Client: My target is the mercuric resistance operon regulatory protein: MKFRIGELADKCGVNKETIRYYERLGLIPEPERTEKGYRMYSQQTVDRLHFIKRMQELGFTLNEIDKLLGVVDRDEAKCRDMYDFTILKIEDIQRKIEDLKRIERMLMDLKERCPENKDIYECPIIETLMKK

My starting nanobody, numbered sequentially, is: EVKLVESGGGLVQPGGSLRLSCAASGSIYRIILMGWYRQTPGKQRDLVADIDIDLNTYYGDSVKGRFTISRDNTKNTVYLQMNSLKPEDTAVYYCYGLDSLTNGYWGQGTQVTVSS

Modelled complex:
Amino acid sequence: MKFRIGELADKCGVNKETIRYYERLGLIPEPERTEKGYRMYSQQTVDRLHFIKRMQELGFTLNEIDKLLGVVDRDEAKCRDMYDFTILKIEDIQRKIEDLKRIERMLMDLKERCPENKDIYECPIIETLMKK
Amino acid sequence: EVKLVESGGGLVQPGGSLRLSCAASGSIYRIILMGWYRQTPGKQRDLVADIDIDLNTYYGDSVKGRFTISRDNTKNTVYLQMNSLKPEDTAVYYCYGLDSLTNGYWGQGTQVTVSS
């Protein structure tokens, strides 16, 4: 099944401009064209865009996604080819989880200490968030 | 939340120059691509030029060599220097931005008119 760029954008929840940018970067393959020159995209490209979007939502950079797709695109790709990338990303994710847990604990503590009748200028939540 | 504010449009004679600017504000995420599209009545928005956070540029064929796009990453601001303007460049110019989560944002547009 083939899609025009507008249909692809709608199916993937991105703008057409995003699709053209990713194509220029090589993150998605150049599409086939109709006799009139219109781009026609495959279901494989739909799946690839969904993958890219989800990886970005998880905090991967486009450079990291490009490397990952480069491994996945190889016919003879093996899990070991991903090993070093995976280890480094796991460490990065673990650091982010620790940071988020620290932030969560801080907000929970502030929530427990919030005086209901105090002026906004005396609110420890505001004071803490406004400081570094 | 994210707001794109264009400036610099106006009326200019053929052969003249204009400089457009667009500043992005209110984004929690990095703005990885910024650029300009233009639209004449009854037509789709056409890519004029864009520039990503690594300063890689792309130009539409009709403006290559006449327009220069640049970007200040510290201000999240993109600039379009338009030289050797032609009546065919008359259009509403829209700023466009793409953040790192694939969200796209459009400015309100600024009119550029090239006329004698």
């Amino acid at each position: 099944m083939k899609f025009r760029i507008g249909e692809l954008a709608d199916k993937c929840g991105v703008n057409k401009e995003t699709i053209r940018y990713y194509e220029r970067l090589g993150l998605i393959p150049e599409p086939e064209r109709t006799e009139k020159g219109y781009r026609m995209y495959s279901q494989q490209t739909v799946d690839r865009l969904h993958f890219i979007k989800r990886m970005q939502e998880l905090g991967f950079t486009l450079n990291e996604i490009d490397k990952l797709l480069g491994v996945v695109d190889r016919d003879e790709a093996k899990c070991r080819d991903m090993y070093d990338f995976t280890i480094l990303k796991i460490e990065d994710i673990q650091r982010k989880i620790e940071d988020l847990k620290r932030i969560e604990r801080m907000l929970m503590d502030l929530k427990e200490r919030c005086p209901e009748n105090k002026d906004i200028y005396e609110c420890p939540i505001i004071e803490t968030l406004m400081k570094k | 939340e994210v707001k794109l504010v264009e400036s610099g449009g106006g009326l200019v004679q053929p052969g003249g120059s204009l400089r457009l600017s667009c500043a992005a504000s209110g984004s929690i995420y990095r703005i990885i691509l910024m650029g300009w599209y233009r639209q004449t009545p009854g037509k789709q928005r056409d890519l004029v030029a864009d520039i990503d956070i690594d300063l890689n540029t792309y130009y539409g064929d009709s403006v290559k060599g006449r327009f220069t796009i640049s970007r200040d990453n510290t201000k999240n601001t993109v600039y379009l220097q338009m030289n050797s303007l032609k009546p065919e460049d008359t259009a509403v110019y829209y700023c466009y931005g793409l953040d790192s989560l694939t969200n796209g944002y459009w400015g309100q547009g600024t009119q550029v008119t090239v006329s004698s």

Consultant: Every structure and outcome here comes from computational prediction, and none has been measured in an assay.

Client: Suppose I say that Y96->E in the binder would impair recognition of the target. Is that true?

Consultant: True, recognition is predicted to suffer. Y96, in CDR3, lies against the target's E17 and hydrogen-bonds to its T18. With glutamate there, the model cannot place the binder reliably. The swap probably gives up useful ring surface while bringing a negative charge close to E17. We keep the starting design.

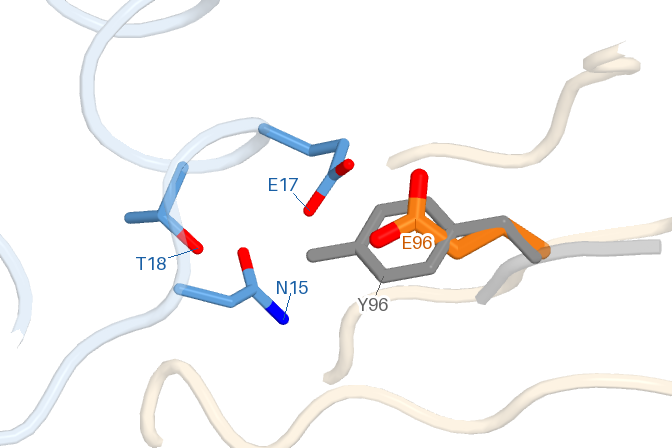
Y96->E beside the target's N15, E17 and T18, with the old side chain in gray, the new one in orange and target residues in blue. Here and below, any dashes link polar atoms that lie close in one sampled model; the text counts only contacts that most of the models share.

Client: Is complex formation favoured or disfavoured by D50->E?

Consultant: Disfavoured, the predictions say. D50, in CDR2, forms a salt bridge with the target's R24. Glutamate keeps the charge, yet this variant has no dependable bound structure. I infer that reach matters too, and that one extra methylene puts the carboxylate in an awkward place.

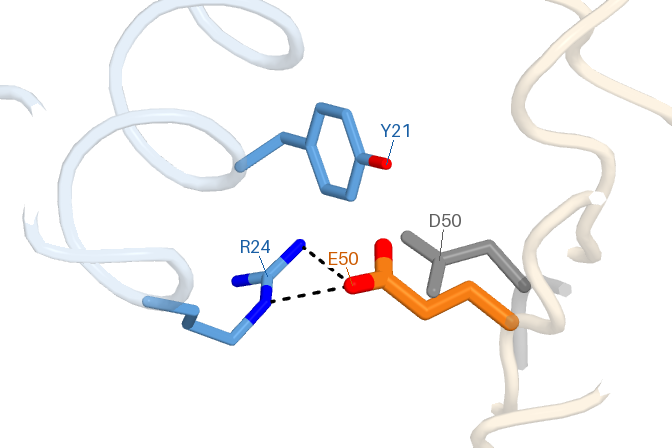
D50->E with the target's Y21 and R24.

Client: Does S100->Y confer improved recognition?

Consultant: No, predicted recognition worsens. S100, in CDR3, hydrogen-bonds to the target's Q56 through its backbone. Tyrosine has the same backbone atoms, but the model no longer settles on a binding arrangement. A bulky ring may not fit where the loop comes so close to the target.

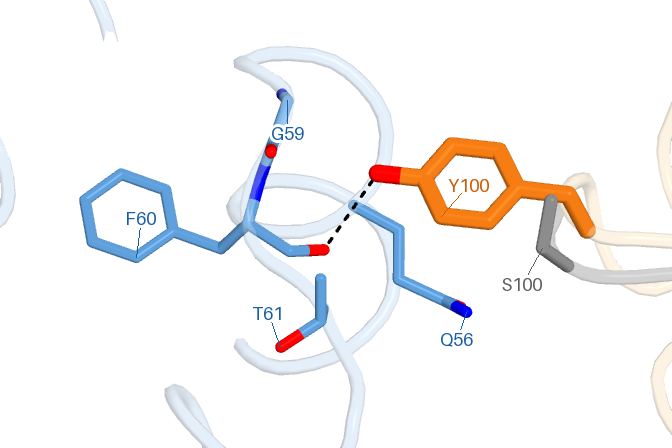
S100->Y near the target's Q56, G59, F60 and T61.

Client: I need a binder at least as good as the current lead. Does the I32->F variant clear that bar?

Consultant: No, it is predicted to fall short. I32, in CDR1, makes a hydrophobic contact with the target's L62. Phenylalanine is also hydrophobic, but it leaves the binder's placement uncertain, perhaps because a broad, flat ring fits this spot poorly. The starting design is still the current lead.

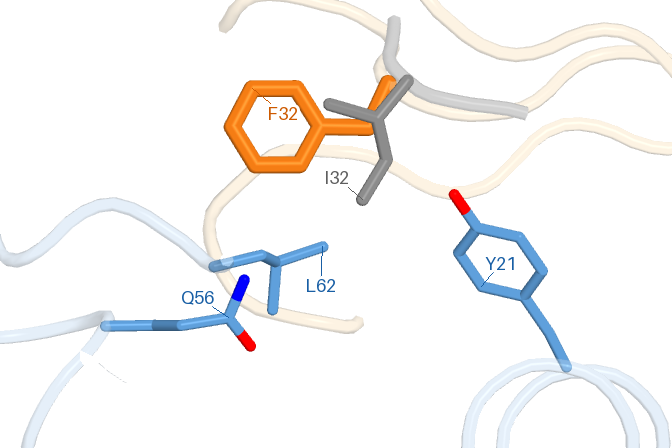
I32->F with the target's Y21, Q56 and L62.

Client: Briefly, what does N56->R in the binder do for binding?

Consultant: It improves predicted binding. The binder's N56, in CDR2, has no consistent contact with the target, whereas arginine just grazes the target's Y21, L25 and N63. Its longer reach may help, though such faint contacts don't really account for the gain. This variant becomes the current lead.

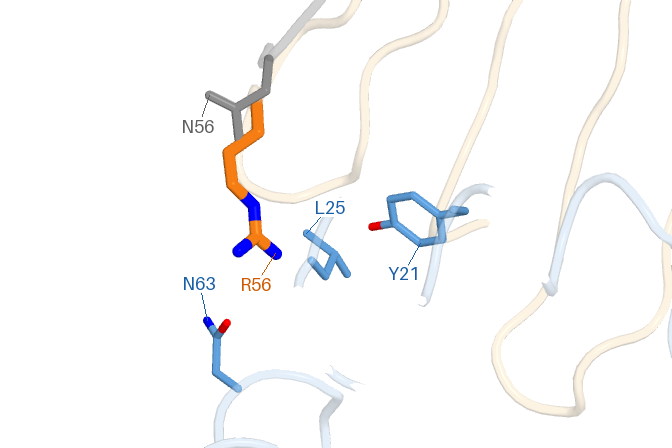
N56->R near the target's Y21, L25 and N63.

Client: At that same position, R56->D would impair recognition. True?

Consultant: True, the model expects weaker recognition. Arginine brushes the target's Y21, L25 and N63, while aspartate yields no trustworthy complex. Since arginine also beats asparagine, length or positive charge may be what helps, but these variants cannot separate the two. R56 stays.

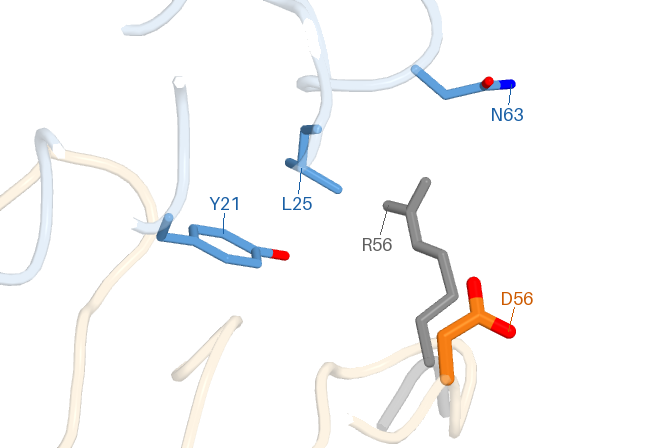
R56->D near the target's Y21, L25 and N63.

Client: Would I32->Y favour or disfavour formation of the complex?

Consultant: It is predicted to disfavour it. Isoleucine rests against the target's L62, and with tyrosine the model finds no convincing way to dock the binder. Phenylalanine behaves similarly, which suggests that the ring is the difficulty, with or without a hydroxyl.

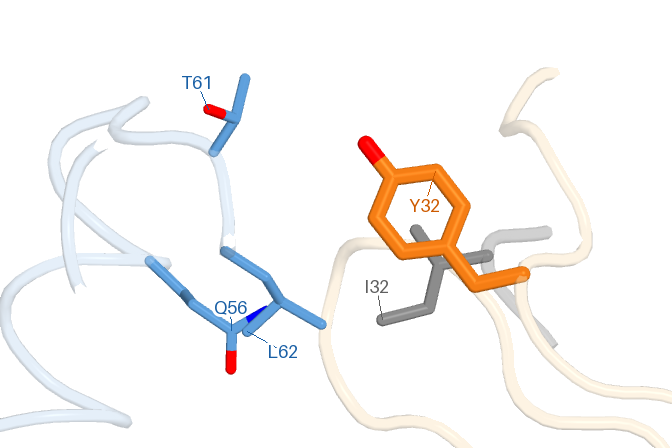
I32->Y with the target's Q56, T61 and L62.

Client: Does T102->S give better recognition of the target?

Consultant: Yes, predicted recognition improves. T102, in CDR3, sits against the target's K53. Serine keeps that contact and adds hydrogen bonds to the target's Y22 and Q56. Next door, the binder's L101 shifts its packing from the target's E57 to Q56. Losing threonine's methyl group plausibly lets the hydroxyl settle where it can reach polar partners. The current lead now carries R56 and S102.

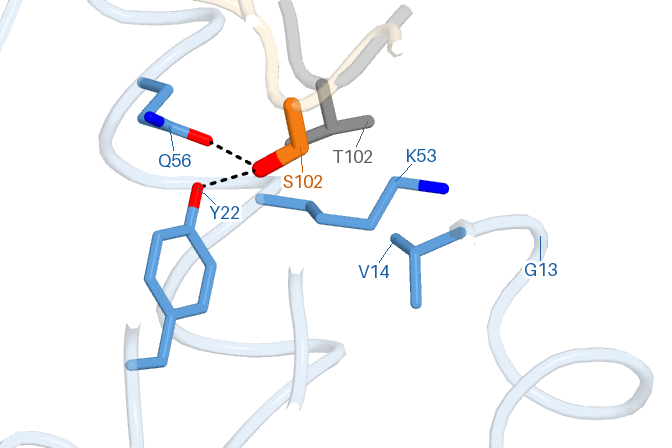
T102->S among the target's V14, Y22, K53 and Q56.

Client: Is the S102->H variant at least as good as that lead?

Consultant: No, it falls far short in the predictions. Like serine, histidine hydrogen-bonds to the target's Y22 and Q56 and touches K53, and it adds packing against V14 and Y22. Elsewhere, the binder's R56 gains contact with the target's L25, and L101 moves from the target's Q56 back to E57. However, the binder's Y96 loses its hydrogen bond to T18, and L98 comes away from Y21. My reading is that the larger ring makes its own contacts by nudging the rest of CDR3 out of place. We keep serine.

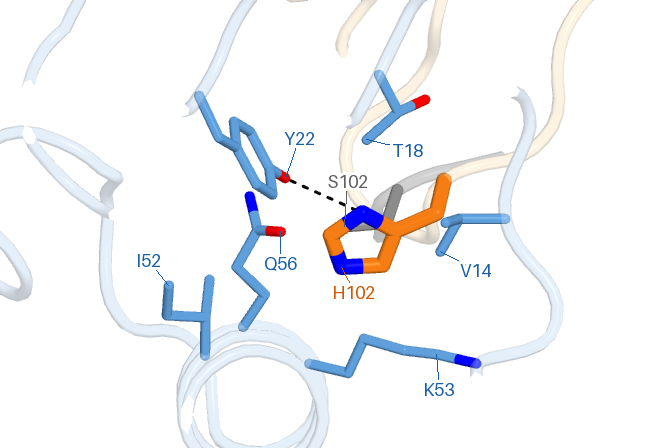
S102->H among the target's V14, T18, Y22, K53 and Q56.

Client: In short, how does I32->L affect binding?

Consultant: It sharply impairs predicted binding. Both isoleucine and leucine touch the target's L62, so the contacts don't explain the drop. The two are the same size but branch at different carbons. Taken with the phenylalanine and tyrosine variants, this suggests that the position depends on isoleucine's particular shape.

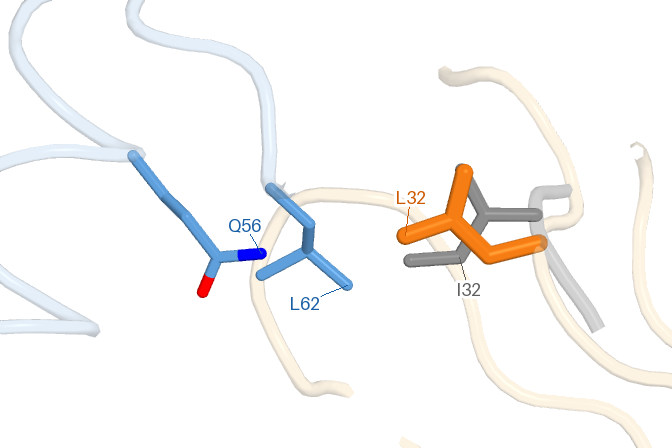
I32->L with the target's Q56 and L62.

Client: Here is another claim: L33->Y would impair recognition. Does it hold?

Consultant: It doesn't; recognition is predicted to improve. L33, in CDR1, lies against the target's Y21, and tyrosine keeps the same partner. An aromatic ring may offer Y21 a broader surface than leucine does, although no new contact confirms that explanation. Y33 joins R56 and S102 in the current lead.

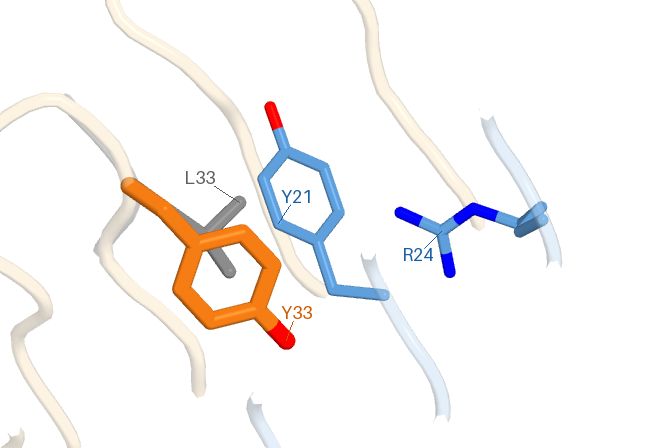
L33->Y with the target's Y21 and R24.

Client: Is complex formation helped or hindered by D54->N?

Consultant: Neither; predicted formation is about the same. In the current lead, D54 in CDR2 hydrogen-bonds to the target's N63, whereas asparagine makes only glancing contact with it. Apparently neither that bond nor the negative charge contributes much. With no clear gain, D54 stays.

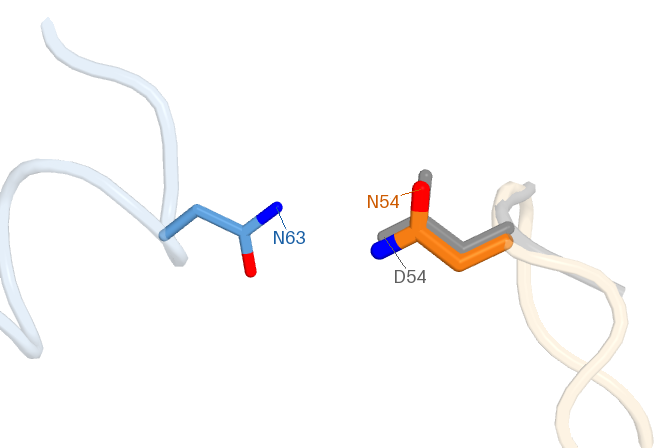
D54->N beside the target's N63.

Client: Would L98->I improve recognition?

Consultant: No, recognition is expected to worsen. L98, in CDR3, nestles against the target's T18, Y21 and Y22. Isoleucine keeps the first two but loses Y22, and the binder's D52 also stops packing against Y21. Branching nearer the backbone probably leaves isoleucine less able to span all three residues. We keep leucine.

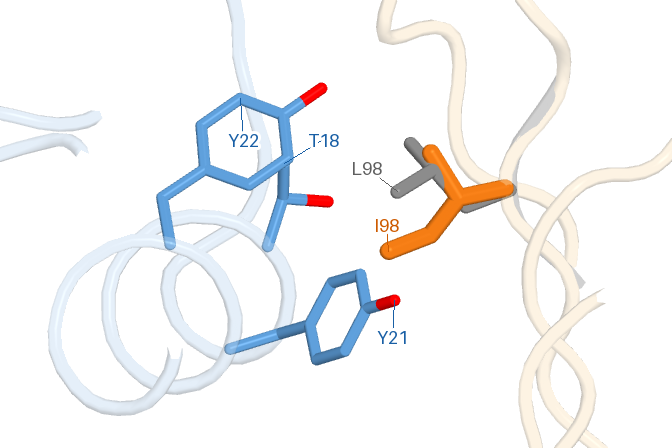
L98->I against the target's T18, Y21 and Y22.

Client: Does the D52->T variant match or beat the current lead?

Consultant: No, it is predicted to be much worse. D52, in CDR2, both hydrogen-bonds to the target's Y21 and presses against it. With threonine, no reliable complex emerges. A carboxylate is a good acceptor for a tyrosine hydroxyl, and threonine's neutral, branched side chain likely cannot reproduce that interaction.

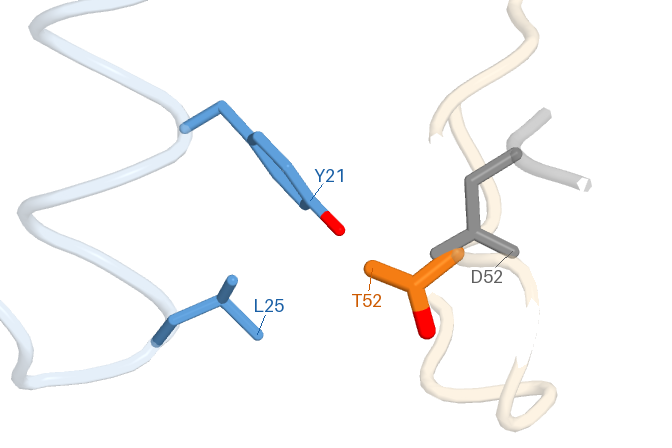
D52->T with the target's Y21 and L25.

Client: Briefly, what about S102->H and binding, now that Y33 is in place?

Consultant: It again impairs predicted binding severely. Serine hydrogen-bonds to the target's Y22 and Q56, has a backbone hydrogen bond to Q56 as well, and touches K53. With histidine, the binder's position is this time too uncertain to describe contacts. Since serine outperforms both threonine and histidine, I infer that room here is tight.

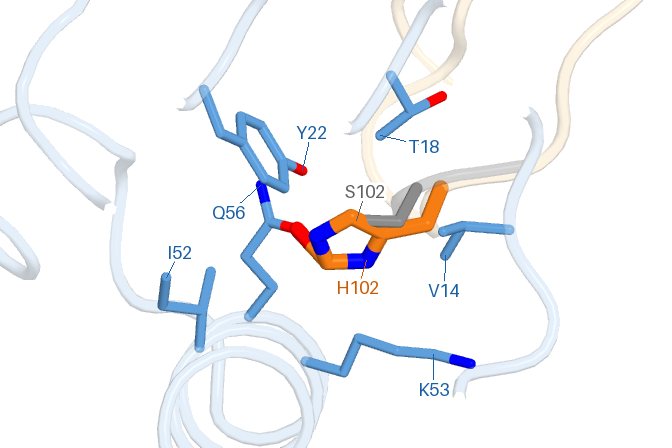
S102->H in the Y33-containing binder, among the target's V14, T18, Y22, K53 and Q56.

Client: Which design is best overall?

Consultant: The one carrying L33->Y, N56->R and T102->S. It is predicted to bind far better than the start, though the modelled interface is only moderately certain. Its sequence is: EVKLVESGGGLVQPGGSLRLSCAASGSIYRIIYMGWYRQTPGKQRDLVADIDIDLRTYYGDSVKGRFTISRDNTKNTVYLQMNSLKPEDTAVYYCYGLDSLSNGYWGQGTQVTVSS

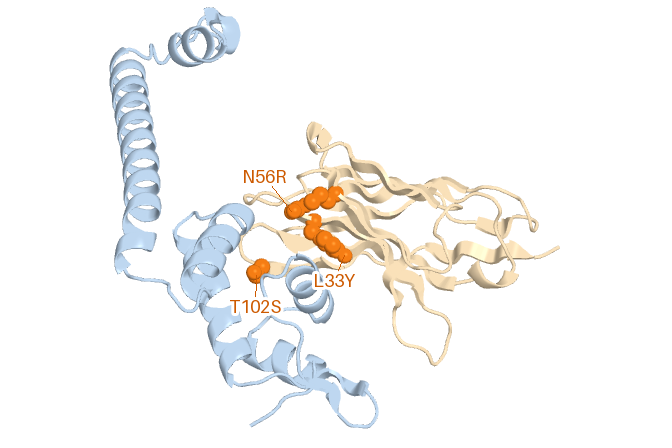
The whole final complex, with the target in pale blue, the binder in pale orange and the side chains that differ from the start as orange spheres.

Client: So what does this target want from a binder?

Consultant: The predictions favour a close fit around the target's helical stretch from E17 to R24. The target's Y21 is met by a tyrosine at binder position 33, a hydrogen-bonding aspartate at 52 and a leucine at 98, which also reaches T18 and Y22. The target's R24 pairs with a short acidic side chain, D50. The binder's Y96 supplies a ring against E17 and a hydrogen bond to T18. The binder's Y37 and W106 also touch E17, and Y58 touches R24, though no variant tests them.

Around the target's K53 and Q56, the predictions favour small polar serines at binder positions 100 and 102, while the target's L62 is best met by isoleucine at 32. At the binder's edge, arginine is preferred at 56, and 54 accepts aspartate or asparagine.

They argue against bulky rings at binder positions 32, 100 and 102, acidic side chains at 56 and 96, and threonine at 52. Even conservative swaps deserve caution: D50->E, I32->L and L98->I all preserve the chemistry and still weaken predicted binding.